Client: What surface does the binder cover on this target, acetolactate synthase from Alphaproteobacteria?

Consultant: It covers several strands and their neighboring loops, where aromatic side chains lie among charged and polar ones. The sequence may represent just one domain of the enzyme. All structures and outcomes here are computed, and none comes from an assay.

Client: The target sequence is: MALPSGRLVTFHDSIRDDAGETLRFRFLEPDLGMVVEFVPYASLEADMRFLCEIYALDRLDGAASTQIFISISDRPVEFGTQDPDAAQVFEAYRPEDGACIWEGF

The binder is a nanobody, numbered sequentially and not by an antibody scheme. It starts as: EVQLVESGGGLVQAGGSLGLSCSASGLISPAFFSGWYRQAPGKQREFVARISRRGSTDYADTVKGRFTISRDNAKNTVYLQMNSLKPEDTAVYYCSSTYTADFDYWGQGTLVTVSS

Folding the sequences together gives this model.
Amino acid sequence: MALPSGRLVTFHDSIRDDAGETLRFRFLEPDLGMVVEFVPYASLEADMRFLCEIYALDRLDGAASTQIFISISDRPVEFGTQDPDAAQVFEAYRPEDGACIWEGF
Amino acid sequence: EVQLVESGGGLVQAGGSLGLSCSASGLISPAFFSGWYRQAPGKQREFVARISRRGSTDYADTVKGRFTISRDNAKNTVYLQMNSLKPEDTAVYYCSSTYTADFDYWGQGTLVTVSS
Repeated sequence: MALPSGRLVTFHDSIRDDAGETLRFRFLEPDLGMVVEFVPYASLEADMRFLCEIYALDRLDGAASTQIFISISDRPVEFGTQDPDAAQVFEAYRPEDGACIWEGF
Repeated sequence: EVQLVESGGGLVQAGGSLGLSCSASGLISPAFFSGWYRQAPGKQREFVARISRRGSTDYADTVKGRFTISRDNAKNTVYLQMNSLKPEDTAVYYCSSTYTADFDYWGQGTLVTVSS
């Protein structure tokens, strides 16, 4: 998938937690470790918001109060495990009227 | 390894108040999100409240105006102040914390019973 920044990511998987309030869409970018050193965070956030709006919003099937996590990682990490060597960025969004509202850091 | 421990549960009369705490142990920075969930007997676990690293908060409609989530980063502790309690608030309350996109930590739960 092409991002607004011109970078490419691939979809890895999606996870719905047991409480049903969070959907996680996890993407891969092998060069992410270098990207995060040179790309402003605002550009990374805009790219993740794009993934939320273009990819995640069409794949909602949860409760009315769904939270969406978008992540980009340099390698696949098995959900439920920790990999301290993996480079990762992630953000949370709330779907509202066809847009993803940034929950904020 | 991070461990989450809830405390402060108990029996309280309807209309009363109760404060819950969730203490984190282990080496941690502030969580991306911390939250409270609850599970009543025979029901699915439901969202109650969450707080982001920056302090942005969100609440379930059923608790808005009555419950307040807050955090003390120096103590690695998340709080849930519950006011104007109702019998339907009776549940086991769990805290949860998110540090990566790949894993959530959960506490063991603390029971809150609200009698009429």

Each mutant is made from, and compared with, the best design so far, called the reference. How does F33Y in CDR1 with D102T in CDR3 fare?

Consultant: It ranks worse, so the starting design remains the reference. The substitutions add a hydroxyl to a ring and remove a negative charge, but neither design has a reliable pose from which to read an explanation.

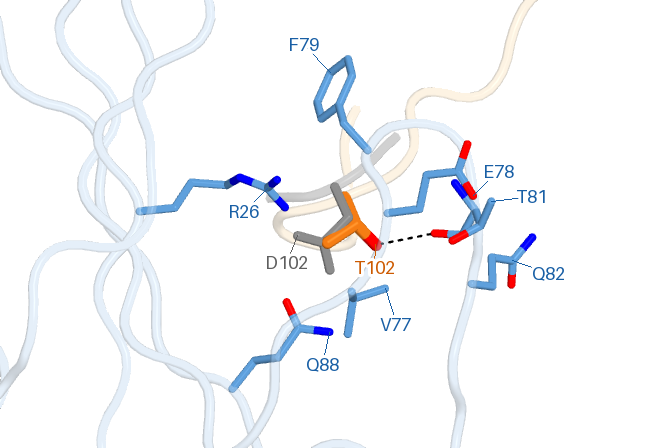
The binder's D102T near target Arg26, Val77 and Gln88, with the old side chain gray, the new one orange and target residues blue. In every panel, a dashed line is a polar contact in that particular model; only those that persist from model to model count as bonds in the text.

Client: What about F33E with S52N in CDR2?

Consultant: The predicted effect is large and positive, and this becomes the reference. A credible pose appears, with the binder's Glu33 hydrogen bonding to target Gln67, which a phenylalanine side chain cannot do. The binder's Asn52 finds no consistent partner. The new bond may help, but the substitutions are not tested separately.

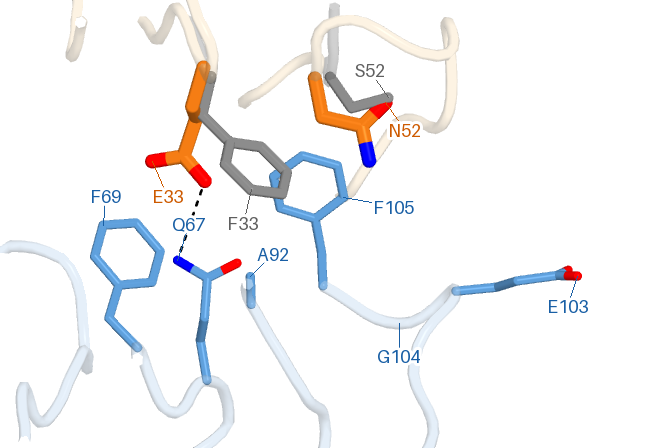
F33E and S52N in the binder, with target Gln67, Phe69 and Glu103.

Client: And S56A in CDR2 with T98I in CDR3?

Consultant: The calculation favors the pair, and both are kept. The binder's Ser56 only grazes target Glu103, whereas Ala56 rests against target Phe105. Its Ile98 retains threonine's contact with target Phe90 and also reaches Phe69. Both substitutions put nonpolar groups against aromatic rings, plausibly outweighing the lost packing of binder Arg50 on target Gln67.

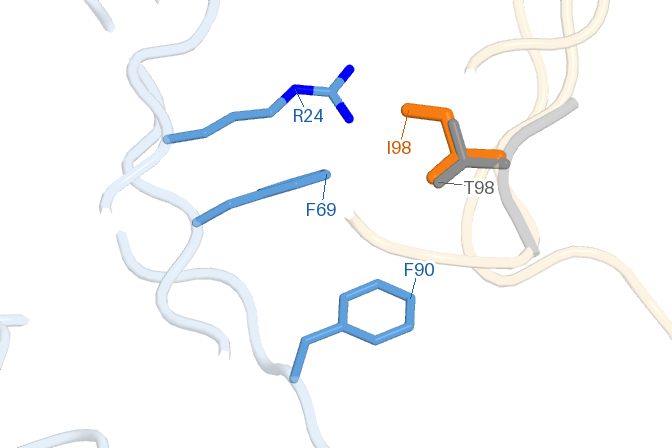
The binder's T98I beside target Arg24, Phe69 and Phe90.

Client: What happens with Y99F and A101E, both in CDR3?

Consultant: Predicted affinity decreases sharply, and the reference stands. Binder position 99 stays marginal. Glu101, replacing a small alanine against target Phe90, forms salt bridges with target Arg24 and Arg26 and a hydrogen bond to Ser71. However, the binder's Glu33 loses target Gln67 and its Phe32 leaves target Phe69. Fitting a charge among these rings may disturb the wider interface.

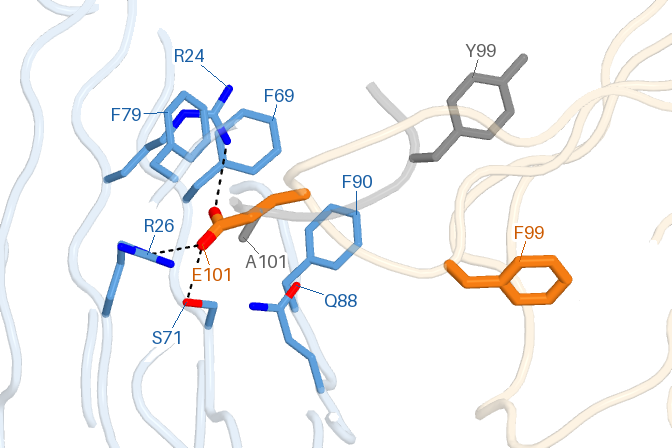
Y99F and A101E in the binder, with target Arg24, Arg26, Ser71 and Phe90.

Client: How about F103K and Y105L, further along CDR3?

Consultant: This mutant ranks far worse and is set aside. The binder's Lys103 lies against target Gly80 and Gln82 as phenylalanine does, but without a flat ring. Its Leu105 loses tyrosine's packing and hydrogen bond with target Gln82. Either substitution could loosen the hold on that loop.

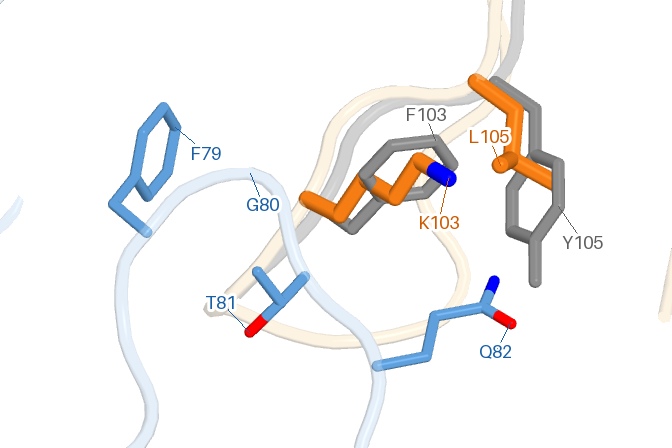
The binder's F103K and Y105L by target Gly80, Thr81 and Gln82.

Client: What does D58R do in CDR2?

Consultant: The modelled interaction gets stronger, making this the reference. Locally that is surprising: the binder's Asp58 leans on target Phe105, while Arg58 sits near the like charge of target Arg94. The benefit may be indirect, since binder Arg50 leaves target Thr66 and Phe105 to form a salt bridge with Glu21 and to hydrogen bond and pack with Gln67.

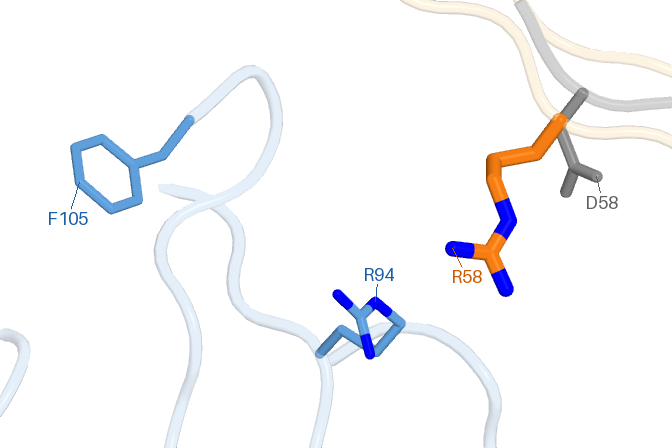
The binder's D58R with target Arg94 and Phe105.

Client: And F32M in CDR1 with D102L?

Consultant: They are strongly disfavored by the calculation, so neither stays. The binder's Met32 keeps phenylalanine's contacts with target Phe69, Phe90 and Glu91 but misses Ala92. Its Leu102 still touches target Val77 and bonds to Gly80 through the backbone, yet loses aspartate's salt bridge with Arg26 and hydrogen bond to Gln88. Those polar losses are a likely contributor.

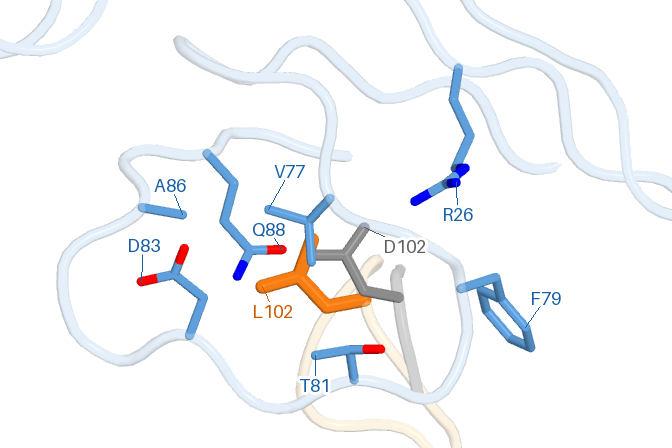
The binder's D102L among target Arg26, Val77 and Gln88.

Client: What about Y105R alone?

Consultant: The predicted effect is negative, and tyrosine stays. The binder's Tyr105 hydrogen bonds to target Gln82, while arginine, like leucine earlier, makes no lasting contact. The rigid ring probably holds its hydroxyl within reach. Binder Asp104 also ends up near the like charge of target Asp17.

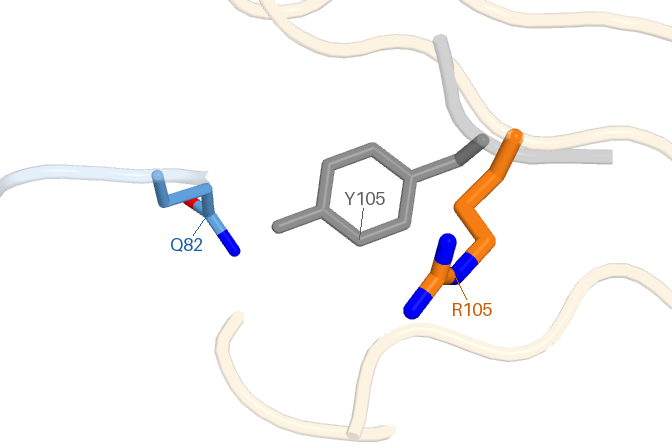
The binder's Y105R next to target Gln82.

Client: How does R50N in CDR2 compare?

Consultant: Predicted affinity falls steeply, so arginine is retained. The binder's Arg50 forms salt bridges with target Glu21 and Glu103 and both packs and hydrogen bonds with Gln67. Asparagine sustains none of this, presumably because it is too short and has no charge to offer these acids.

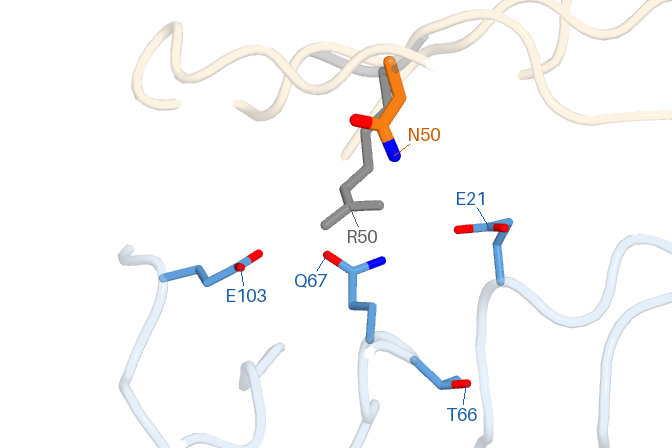
The binder's R50N with target Glu21, Thr66, Gln67 and Glu103.

Client: What comes of I98R with F103W?

Consultant: The pair ranks much worse and is dropped. In the reference, binder Ile98 meets target Phe69 and Phe90, and binder Phe103 lies along target Gly80, Thr81 and Gln82. The mutant has no dependable pose, so a misplaced charge or an oversized ring is only a guess.

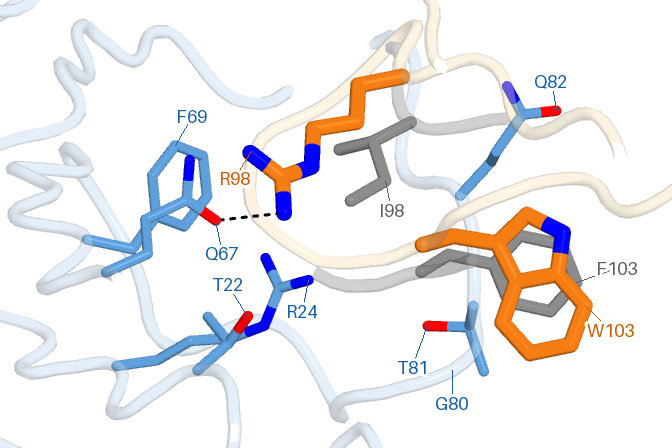
I98R and F103W in the binder, with target Arg24, Phe69, Gly80 and Gln82.

Client: And T100A in CDR3?

Consultant: The modelled interaction gets much weaker, so threonine stays. Either residue at binder position 100 merely brushes target Arg24, Gln88 and Phe90, and binder Arg53 even gains a salt bridge with target Glu91. The contacts do not explain the result. Threonine may support the shape of CDR3.

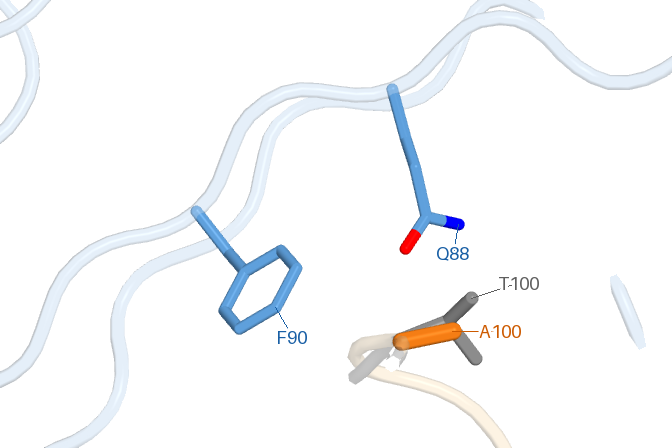
The binder's T100A near target Gln88 and Phe90.

Client: What about R50Y together with R58E?

Consultant: The calculation disfavors this heavily, and both arginines remain. The binder's Tyr50 keeps a hydrogen bond to target Gln67 but loses the salt bridges with Glu21 and Glu103. Its Glu58 turns the like-charge encounter with target Arg94 into a salt bridge, which apparently cannot compensate for removing positive charge near the target's acids.

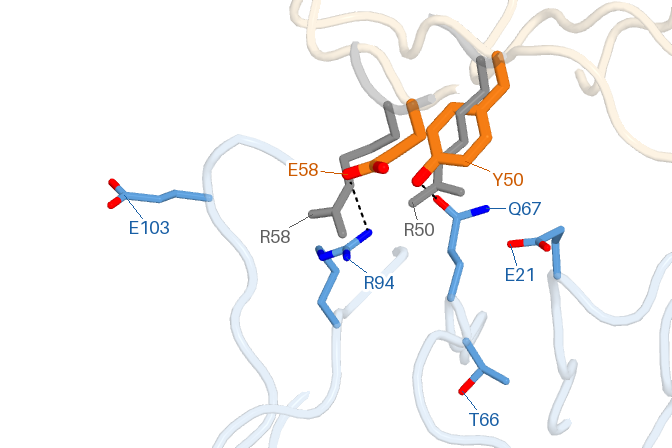
R50Y and R58E in the binder, with target Glu21, Gln67, Arg94 and Glu103.

Client: How do A56G and A101M fare?

Consultant: Predicted affinity increases, and this is the new reference. The binder's Gly56 gives up only a faint touch on target Gly104. Its Met101 preserves the backbone hydrogen bonds to target Arg24 and Gln88, and extends alanine's packing on Phe90 to Arg24, Phe69, Ser71 and Gln88. Binder Arg58 also gains a salt bridge with target Glu21, though binder Arg50 loses target Glu103. Better filling by methionine is plausible, but glycine may contribute.

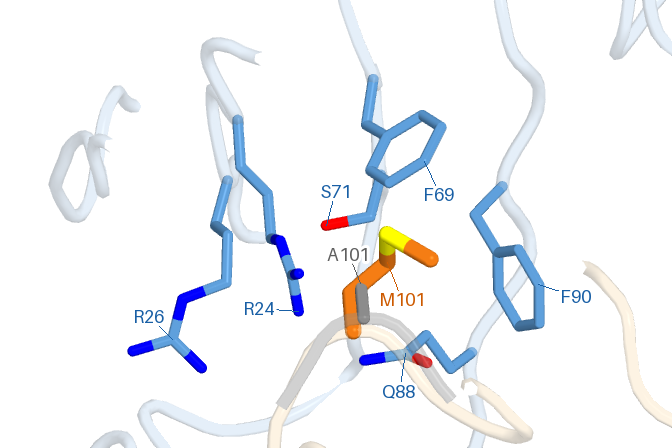
The binder's A101M among target Arg24, Phe69, Ser71, Gln88 and Phe90.

Client: And R50P with I98L?

Consultant: The predicted effect is strongly negative, leaving the reference unchanged. Binder Arg50 now engages target Thr66 and Gln67, and binder Ile98 touches target Phe69, but the mutant cannot be placed reliably. Proline removes the charge and might distort the backbone, while leucine's share is unknown.

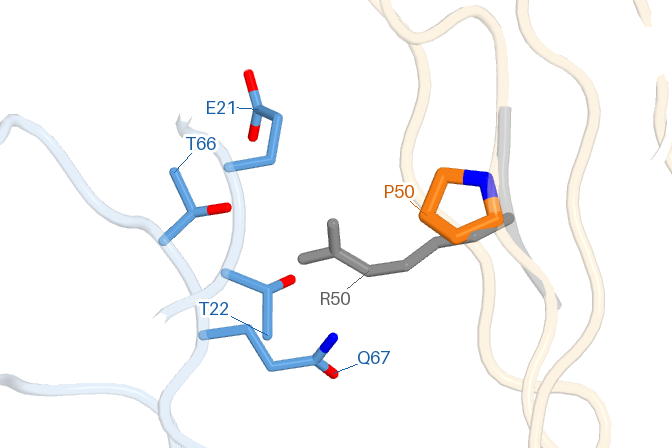
The binder's R50P, laid onto the reference pose, with target Glu21, Thr66 and Gln67.

Client: What does E33F with F103D give?

Consultant: It gives a far weaker modelled interaction and is not kept. The binder's Phe33 contacts target Gln67, Phe69 and Ala92 but cannot make glutamate's hydrogen bond to Gln67. Its Asp103 abandons target Gly80 and Gln82, leaving a backbone hydrogen bond to Arg24. Binder Arg58 also loses target Glu21. The added packing seems a poor exchange for these losses.

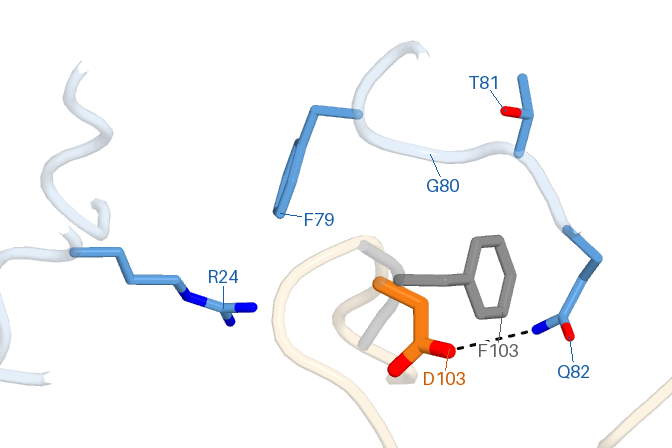
The binder's F103D with target Arg24, Gly80 and Gln82.

Client: How about E33H and M101L?

Consultant: This mutant ranks far below the reference, which stays. The binder's His33 still hydrogen bonds to target Gln67 and adds contacts with Phe69 and Phe105. Its Leu101 keeps the backbone bonds but no longer packs against target Arg24 or Gln88. Binder Phe32 also shifts from target Phe69, Glu91 and Ala92 toward Phe105. Either new shape might cause that displacement.

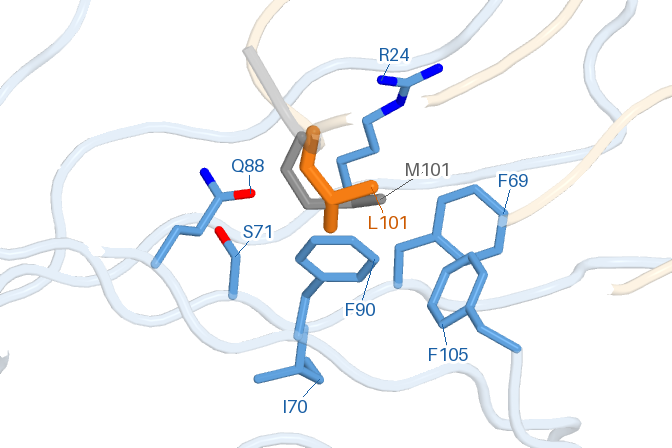
The binder's M101L among target Arg24, Phe69, Gln88 and Phe90.

Client: And N52F with I98L?

Consultant: Predicted affinity decreases greatly, so neither is adopted. The binder's Asn52, which by now hydrogen bonds to the backbone of target Glu103, gives way to a ring lying against Glu103 and Phe105. Its Leu98 keeps target Phe69 and adds Phe105. Binder Phe32 again leaves its usual partners for target Phe105, suggesting that packing there can come at the expense of a better fit.

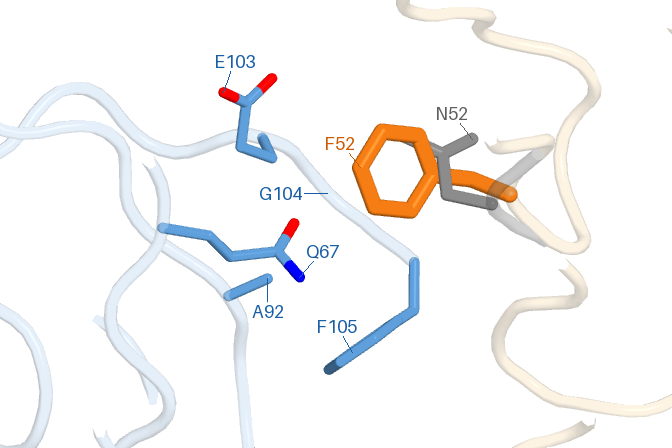
The binder's N52F beside target Glu103, Gly104 and Phe105.

Client: What about F32Y with Y99W?

Consultant: The predicted effect is about neutral, and the reference is retained. The binder's Tyr32 keeps the ring's packing and adds hydrogen bonds to target Glu91 and the backbone of Ala92. Its Trp99, like tyrosine, hardly meets target Phe90. Binder Arg58 loses target Glu21 while binder Arg50 regains target Glu103, so gains and losses may cancel.

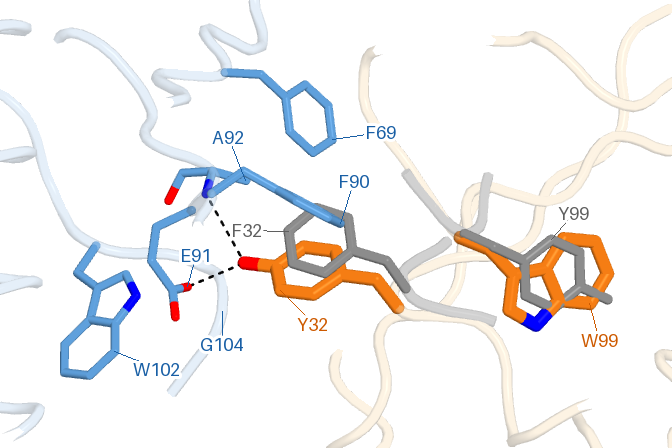
F32Y and Y99W in the binder, with target Phe69, Phe90, Glu91 and Ala92.

Client: What does D102S do?

Consultant: It is disfavored by a wide margin, and aspartate stays. The binder's Asp102 pairs with target Arg26, hydrogen bonds to Gln88 and the Gly80 backbone, and touches Val77. With serine, no trustworthy pose remains. This suggests the carboxylate is an anchor, consistent with the poorer threonine and leucine mutants.

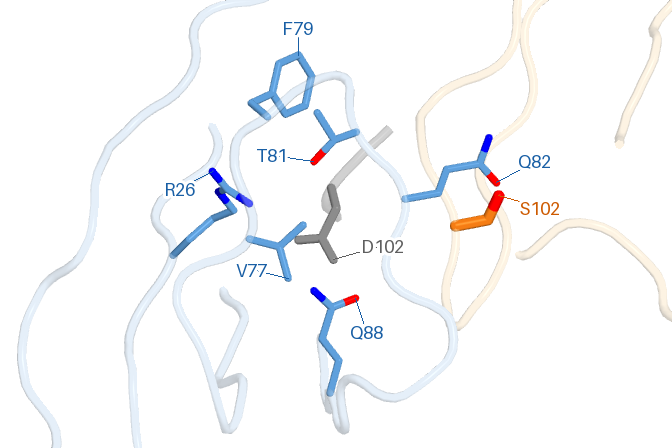
The binder's D102S, laid onto the reference pose, with target Arg26, Val77 and Gln88.

Client: Which design is best overall?

Consultant: The one carrying F33E, S52N, S56G, D58R, T98I and A101M. It ranks far better than the start and has a confidently predicted interface. Its sequence is: EVQLVESGGGLVQAGGSLGLSCSASGLISPAFESGWYRQAPGKQREFVARINRRGGTRYADTVKGRFTISRDNAKNTVYLQMNSLKPEDTAVYYCSSIYTMDFDYWGQGTLVTVSS

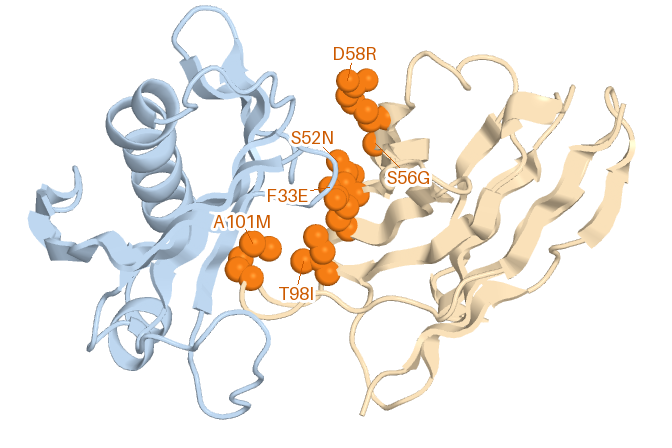
The final complex, with the target pale blue, the binder pale orange and side chains that differ from the start as orange spheres.

Client: So what does this target want from a binder?

Consultant: The predictions favor nonpolar packing on target Phe69 and Phe90, surrounded by matched polar groups. The binder supplies that packing through a ring at 32, isoleucine at 98 and flexible methionine at 101. Around it, they favor glutamate at 33 for target Gln67, asparagine at 52 for the backbone of target Glu103, and phenylalanine at 103 for the target's Gly80 loop. These preferences are less certain because they come from paired substitutions.

Single substitutions support aspartate at binder position 102 facing target Arg26, arginines at 50 and 58 near target Glu21, Thr66 and Gln67, tyrosine at 105 for target Gln82, and threonine at 100 despite its slight contact. The binder's Asp104 also pairs with target Arg24, though it is never varied.

The calculations argue against removing the charge at binder positions 50 or 102 and, more tentatively, against introducing one at 98, 101 or 103. They also caution against chasing an extra salt bridge or aromatic contact when it displaces the packing and hydrogen bonds already in place.